User: The target is DUF995 domain-containing protein from Pseudomonadota.
Target sequence: MNRLTVSGLVLALAAGQVQAGEVLHGDEVISLLVGNTVEATYHNAGESGRHGFFEYYTEDGKILGWETKLEQAGNYTHYVGSWKLDGDKLCASVYGRPYSCSSFEKIKDGEYRRISDNMKFGNVTLHQGKYHPVN
Starting nanobody, with both chains numbered sequentially: QVQLQESGGGLVQAGGSLRLSCAASGRGVIFLAMGWYRQAPGKERELVATIVINGNTDYADSVRGRFTIARDNAKNTVYLQMNSLNPEDTAVYYCNAKVYDYRSGQFLEYWGQGTQVTVSS

Backbone model:
Amino acid sequence: MNRLTVSGLVLALAAGQVQAGEVLHGDEVISLLVGNTVEATYHNAGESGRHGFFEYYTEDGKILGWETKLEQAGNYTHYVGSWKLDGDKLCASVYGRPYSCSSFEKIKDGEYRRISDNMKFGNVTLHQGKYHPVN
Amino acid sequence: QVQLQESGGGLVQAGGSLRLSCAASGRGVIFLAMGWYRQAPGKERELVATIVINGNTDYADSVRGRFTIARDNAKNTVYLQMNSLNPEDTAVYYCNAKVYDYRSGQFLEYWGQGTQVTVSS
């Protein structure tokens, strides 16, 4: 009866609504990330502090990244990397390391799990365009 | 293999409008970005407008506010709406696509054959 228009479908995707428990495969993740900057935090097991980062994904397979330990706010280290797809996984290489490949699960708004190693990312925010954590 | 098919060029009076289209076809690729470049006689090819898969756009300063790029993801077609044309916009307009090819694992760039836009004074 009621059909979503082409505009309605585009708006639904632009709203970025991924359901909790949904697995995002590599092409789905890249469709969200390319041309944008993801901001997130994570905690390494056994550490008292948390890490934060921003990563900008380009349409030619590059990653521009900025990272810090959050207890040292304002001191971001810039890094570069590359991305590619392998099957249904997004692969990334930073600091010259071998590619690490995964799909991602949304746990809840702002929280995702990297399935390959169960790393949890919090405070996940998608910034339009290239966004640098200056100052 | 990707093919880009441009249309919509032609002759128009200054102050007029044209709409360019570029239909992209190809299997086993994801179109990460599409755009338009132009080349006037005796000049270097220059960026006009791009649109990324996420919908973000970028424009050359000389066309900002007059040209609008749009993308129909379902058809893999990009459009360039050109308003308030002036003779300085006379050029061959080329469609461009940046893709990821799932089979080869490569990032590749493709160009159309070009379509002439001529703006008479």
The structures are modelled, and every effect on binding discussed here comes from a computed interface score, not an experiment.
Round one pairs two CDR2 substitutions, N54Y and N56Q. With the N54Y and N56Q variant, does the binder become less sticky toward the target?

Expert: Yes, much less sticky, by prediction, so the starting design remains the running best. There, the binder's Asn54 hydrogen-bonds to the backbone of the target's Val34 and to Asn36, and lies against Gly35 and Asn36. Asn56 hydrogen-bonds to Gly35's backbone and to Asn36. The variant has no trustworthy pose, so its new contacts can't be read. Tyr is far bulkier than Asn, which may be part of the problem, but the two changes can't be separated.

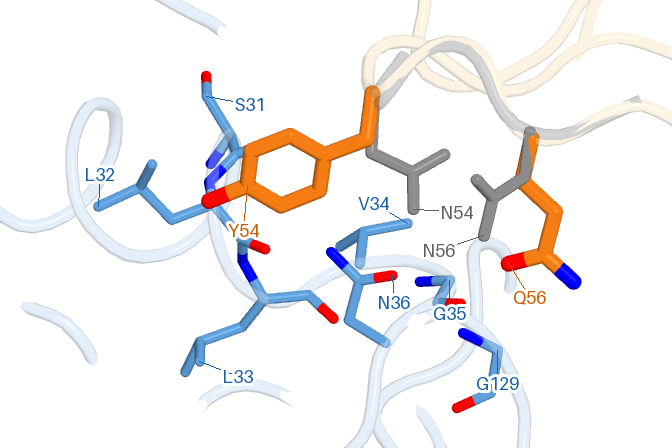
N54Y and N56Q laid onto the earlier design's pose, with old side chains gray, new ones orange, and target residues including Val34, Gly35 and Asn36 in blue. Each close-up shows one of several predicted models, with close polar atoms joined by dashes; the description keeps to bonds found in a majority of the models.

User: Round two takes I53F in CDR2 and K98Q in CDR3. Does this pair leave binding unchanged?

Expert: No, predicted binding goes down sharply, and the running best stays put. Ile53 sits against the target's Ser31 and Val34, while Lys98 forms a salt bridge with the target's Glu59. Gln98 is neutral, so it cannot keep that salt bridge, a likely contributor to the loss. The model gives no reliable pose to show what either new side chain does.

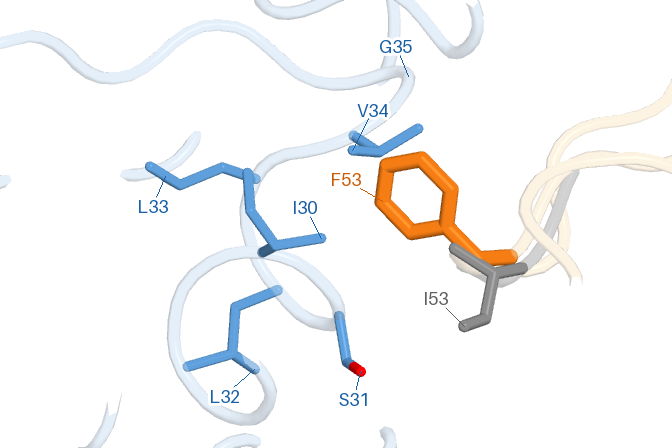
I53F laid onto the earlier design's pose, near target residues Ser31 and Val34.

User: Round three is I53Y in CDR2 with F107Y in CDR3. Verdict on I53Y and F107Y?

Expert: Strongly detrimental, by prediction; neither is carried forward. Ile53 is again the residue touching Ser31 and Val34. Phe107 rests against the target's Asp60, Gly61 and Trp83. Both substitutions bring in a polar hydroxyl, which may sit poorly where a purely greasy side chain was. The pose is too uncertain to say more, or to tell which change matters.

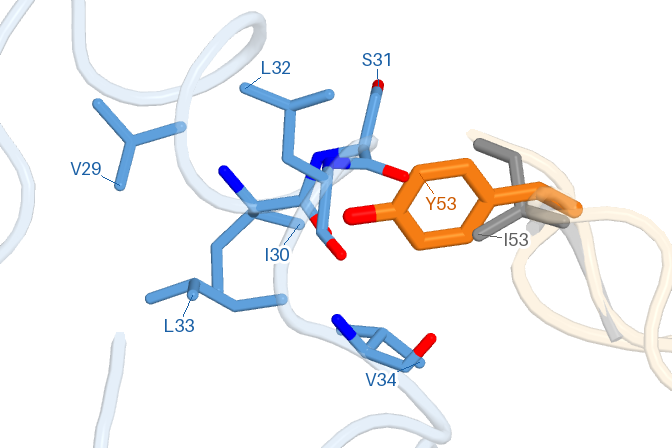
I53Y laid onto the earlier design's pose, with Ser31, Leu32 and Val34 among the target residues drawn.

User: Round four combines L32V in CDR1 with N56T in CDR2. With that variant, does the binder become less sticky toward the target?

Expert: Yes, far less sticky in the prediction, and the starting design is kept. The binder's Leu32 lies against the target's Glu59 and Trp83, and Asn56 makes its hydrogen bonds to Gly35's backbone and Asn36. Val and Thr are both smaller than the residues they replace, so each may reach less well. With no dependable pose, that remains an inference about the pair.

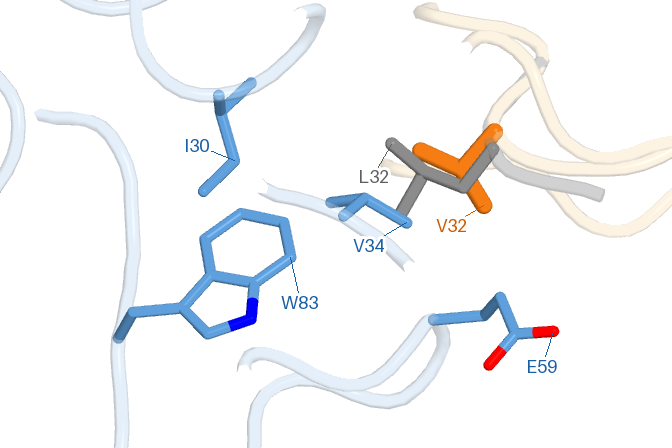
L32V, shown with target residues Ile30, Val34, Glu59 and Trp83.

User: Round five is I30Q in CDR1 and F107I in CDR3. Does it leave binding unchanged?

Expert: No, predicted binding drops by a large margin, so the running best is unchanged. Ile30 makes only slight contact with the target's Asp27 and Ser31. Phe107 has more to lose, with its contacts to Asp60, Gly61 and Trp83. Ile is greasy but has no aromatic ring to offer Trp83, a plausible reason for the drop. The variant's own contacts are unresolved.

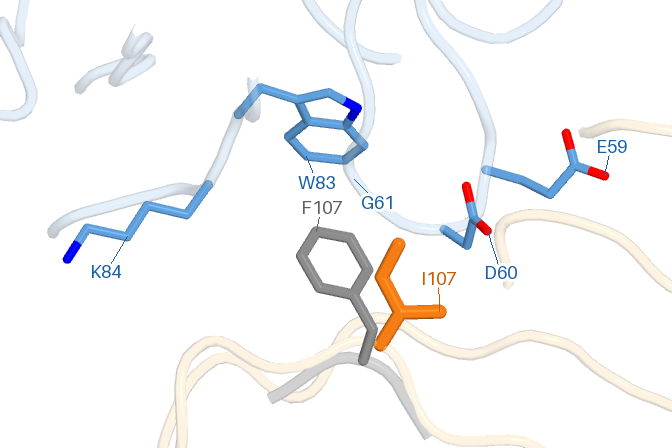
F107I laid onto the earlier design's pose, near target residues Asp60, Gly61 and Trp83.

User: Round six changes two CDR1 residues, I30L and L32E. Verdict on I30L and L32E?

Expert: Detrimental, and heavily so, by prediction; both are dropped. Ile30 starts with its light touch on Asp27 and Ser31, and Leu32 with its contacts to Glu59 and Trp83. Glu32 would put a negative charge where Leu32 met the target's negative Glu59, so repulsion is a reasonable suspicion. The pose isn't firm enough to confirm it.

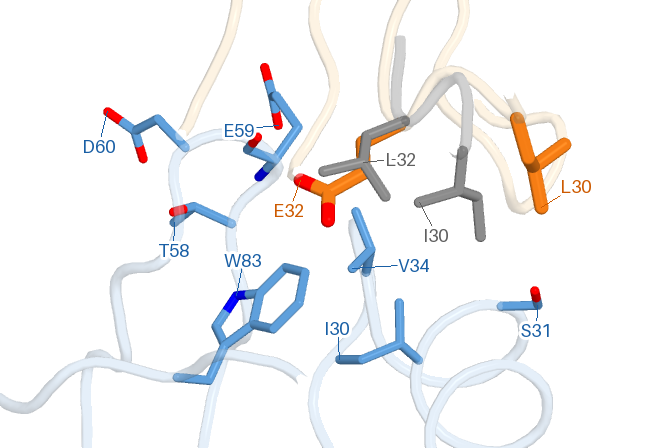
I30L and L32E laid onto the earlier design's pose, with Ser31, Glu59 and Trp83 among the target residues drawn.

User: Round seven pairs two CDR3 substitutions, Y102R and F107L. With this variant, does the binder become less sticky toward the target?

Expert: Yes, less sticky, by prediction, and the running best holds. This time the pose is readable. Tyr102 leaves the target's Leu85, and Arg102 instead forms a salt bridge with Asp27. Leu107 keeps Asp60 but loses Gly61 and Trp83. Tyr100 gains contact with Trp83, while Asn54 loses its hydrogen bond to Val34's backbone. The new salt bridge apparently doesn't make up for the contacts lost.

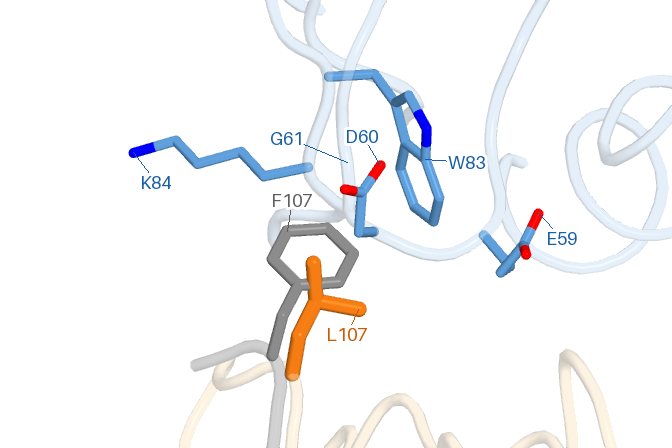
F107L, shown with target residues including Asp60, Gly61 and Trp83.

User: Round eight stays in CDR3 with Y100F and R103G. Does the pair leave binding unchanged?

Expert: No, predicted binding goes up, and both substitutions join the running best. Phe100 still lies against the target's Lys84 and Leu85, but without Tyr's hydroxyl it gives up the hydrogen bond to Leu85's backbone. Asn56 also loses its bond to Gly35's backbone. Position 103 has no steady target contact before or after. The contacts therefore don't explain the gain, and it belongs to the pair.

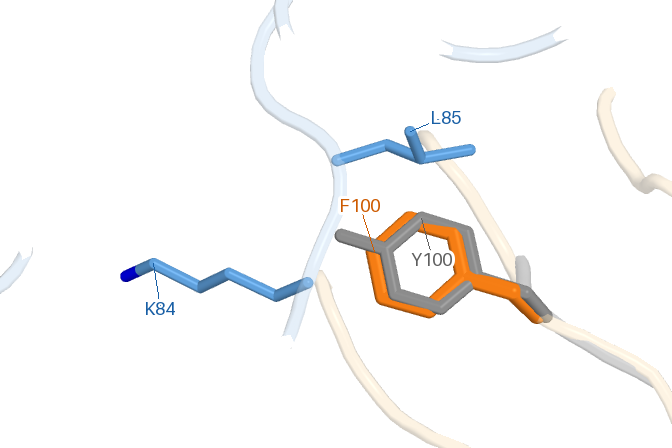
Y100F, shown with target residues Lys84 and Leu85.

User: From that new running best, round nine tries I53V in CDR2 and K98N in CDR3. Verdict on I53V and K98N?

Expert: Strongly detrimental, in the prediction; neither is kept. Ile53 touches Ser31 and Val34, and Lys98 holds its salt bridge with Glu59. Asn98, like Gln98 earlier, has no charge to pair with Glu59, which may account for some of the loss. Val53 is also slightly smaller than Ile. No confident arrangement emerges to weigh one against the other.

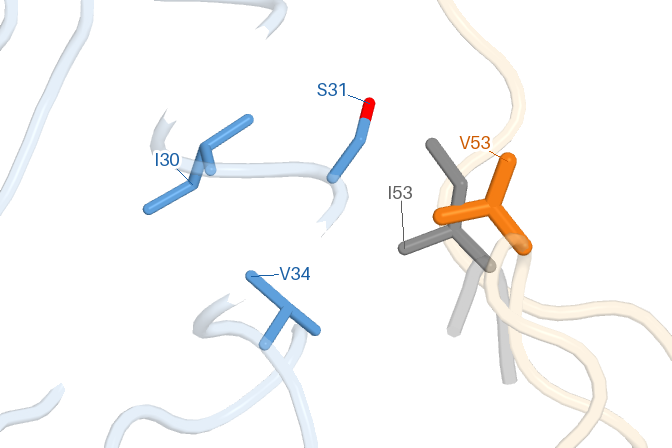
I53V laid onto the earlier design's pose, near target residues Ile30, Ser31 and Val34.

User: Round ten makes two CDR2 substitutions, V52I and N54T. With this variant, does the binder become less sticky toward the target?

Expert: No, it becomes stickier, by prediction, and both changes are carried forward. Thr54 keeps the hydrogen bond to Val34's backbone and gives up the one to Asn36, but now rests against the target's Leu32 and Val34. Its methyl group may suit that greasy patch. Ile52 moves from Val34 to Gly35. Elsewhere, Ile30 settles against Asp27 and Asn56 recovers its bond to Gly35's backbone.

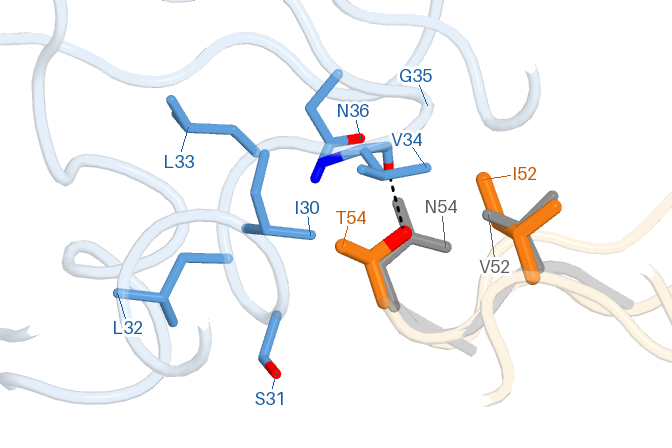
V52I and N54T, shown with target residues including Leu32, Val34, Gly35 and Asn36.

User: Round eleven is I53N with N56Y, both in CDR2. Does that leave binding unchanged?

Expert: No, predicted binding falls steeply, and the running best is retained. Ile53 had its contacts with Ser31 and Val34, and Asn56 its hydrogen bonds to Gly35's backbone and Asn36. Asn53 is polar where Ile was greasy, and this probably weakens the fit against Val34. Tyr56 is much larger than Asn, but the unreliable pose leaves its part unknown.

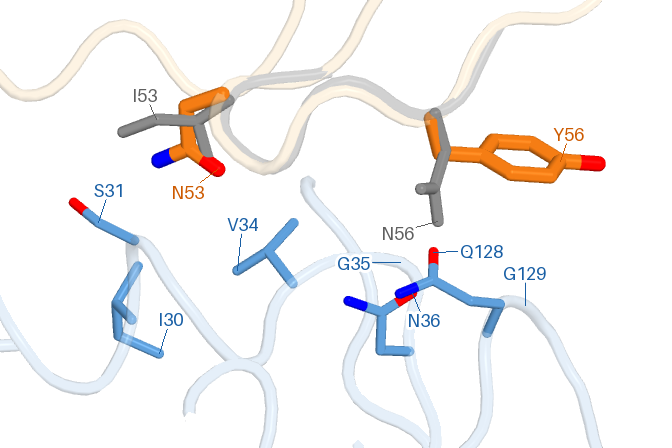
I53N and N56Y laid onto the earlier design's pose, with Ser31, Val34, Gly35 and Asn36 among the target residues drawn.

User: Round twelve takes I30L in CDR1 and I52Q in CDR2. Verdict on I30L and I52Q?

Expert: Beneficial, by prediction, and the pair enters the running best. Leu30 keeps Ile30's contact with Asp27. Gln52 trades Gly35 for Val34 and adds a hydrogen bond to Glu59, something Ile's side chain cannot do, so that bond may help. Asn56 gains a hydrogen bond to the target's Gln128, and Lys98 now also lies against Glu59. Phe107 loses a contact with Lys84.

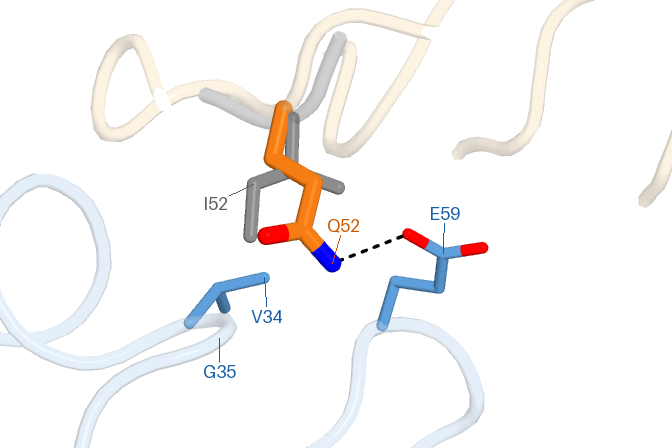
I52Q, shown with target residues Val34, Gly35 and Glu59.

User: Round thirteen returns to CDR3 with Y102L and F107Q. With this variant, does the binder become less sticky toward the target?

Expert: Yes, far less sticky, by prediction, and neither change is adopted. Tyr102 sits against Leu85, and Phe107 against Asp60, Gly61 and Trp83. Both substitutions remove an aromatic ring, and Gln107 is polar as well, which likely costs contact with Trp83. The pose can't be trusted to show what replaces it.

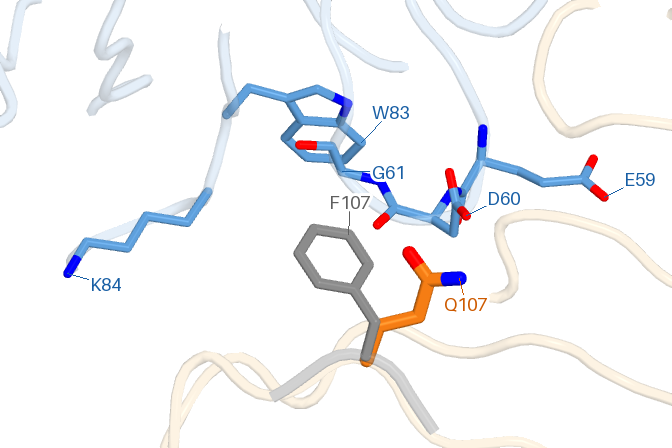
F107Q laid onto the earlier design's pose, near target residues Asp60, Gly61 and Trp83.

User: Round fourteen joins L32S in CDR1 to F100V in CDR3. Does it leave binding unchanged?

Expert: No, predicted binding goes down by a wide margin, so the running best stands. Leu32 meets Glu59 and Trp83, while Phe100 covers Lys84 and Leu85. Ser and Val are both smaller, so greasy surface is probably lost at two places at once. The model offers no firm pose, and the shares can't be divided.

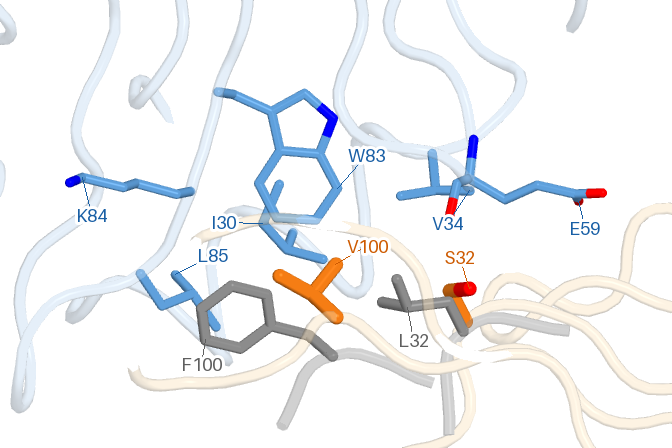
L32S and F100V laid onto the earlier design's pose, with Glu59, Trp83, Lys84 and Leu85 among the target residues drawn.

User: Round fifteen tests T54N in CDR2 and F100Y in CDR3. Verdict on T54N and F100Y?

Expert: Detrimental, by prediction; Thr54 and Phe100 stay. Asn54 keeps the bond to Val34's backbone and regains one to Asn36, but loses Thr54's contacts with Ser31, Leu32, Leu33 and Val34. Tyr100 regains its bond to Leu85's backbone. Leu30 also leaves Asp27, and Gln52 leaves Val34. The added hydrogen bonds seemingly don't repay the lost contacts.

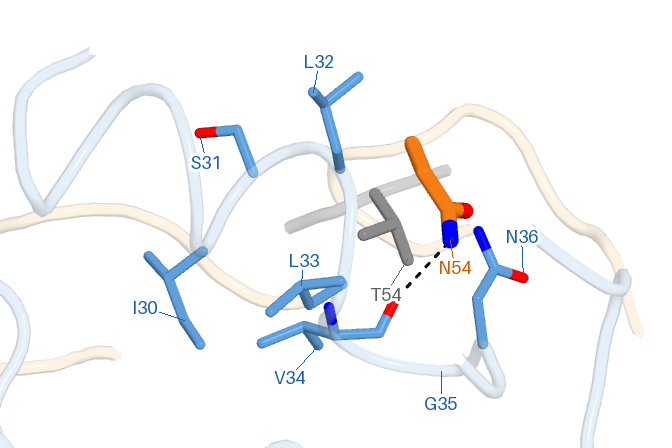
T54N, shown with target residues including Ser31, Leu32, Val34 and Asn36.

User: Which design comes out on top?

Expert: The running best from round twelve. It carries I30L, V52Q, N54T, Y100F and R103G relative to the start, and is predicted to bind far better.
Final sequence: QVQLQESGGGLVQAGGSLRLSCAASGRGVLFLAMGWYRQAPGKERELVATIQITGNTDYADSVRGRFTIARDNAKNTVYLQMNSLNPEDTAVYYCNAKVFDYGSGQFLEYWGQGTQVTVSS

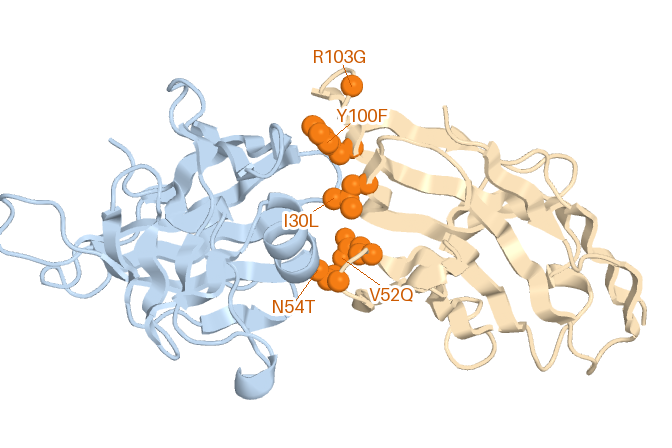
The whole final complex, with the target pale blue, the binder pale orange, and side chains that differ from the start as orange spheres.

User: What does this target want from a binder?

Expert: The predictions favor greasy side chains at three places: Leu32 against Glu59 and Trp83, Ile53 against Ser31 and Val34, and Phe107 against Asp60, Gly61 and Trp83. Every replacement tried there came in a losing pair, even close relatives such as Val for Ile53 or Tyr for Phe107.

They also favor a positive charge at 98 to meet Glu59, and Asn at 56 for its hydrogen bonds; Gln, Thr and Tyr all fared badly there. At 54, a small side chain that touches the Leu32 and Val34 patch while bonding to Val34's backbone looks best. Gln52 adds a bond to Glu59. Phe is preferred at 100, though the contacts don't say why, and Tyr102 is best left alone. Position 30 seems to accept Leu.

What to avoid is negative charge near Glu59, neutral replacements for Lys98, and trading greasy contact for extra polar bonds. Since substitutions always came in pairs, each of these lessons is a lean, not a proof.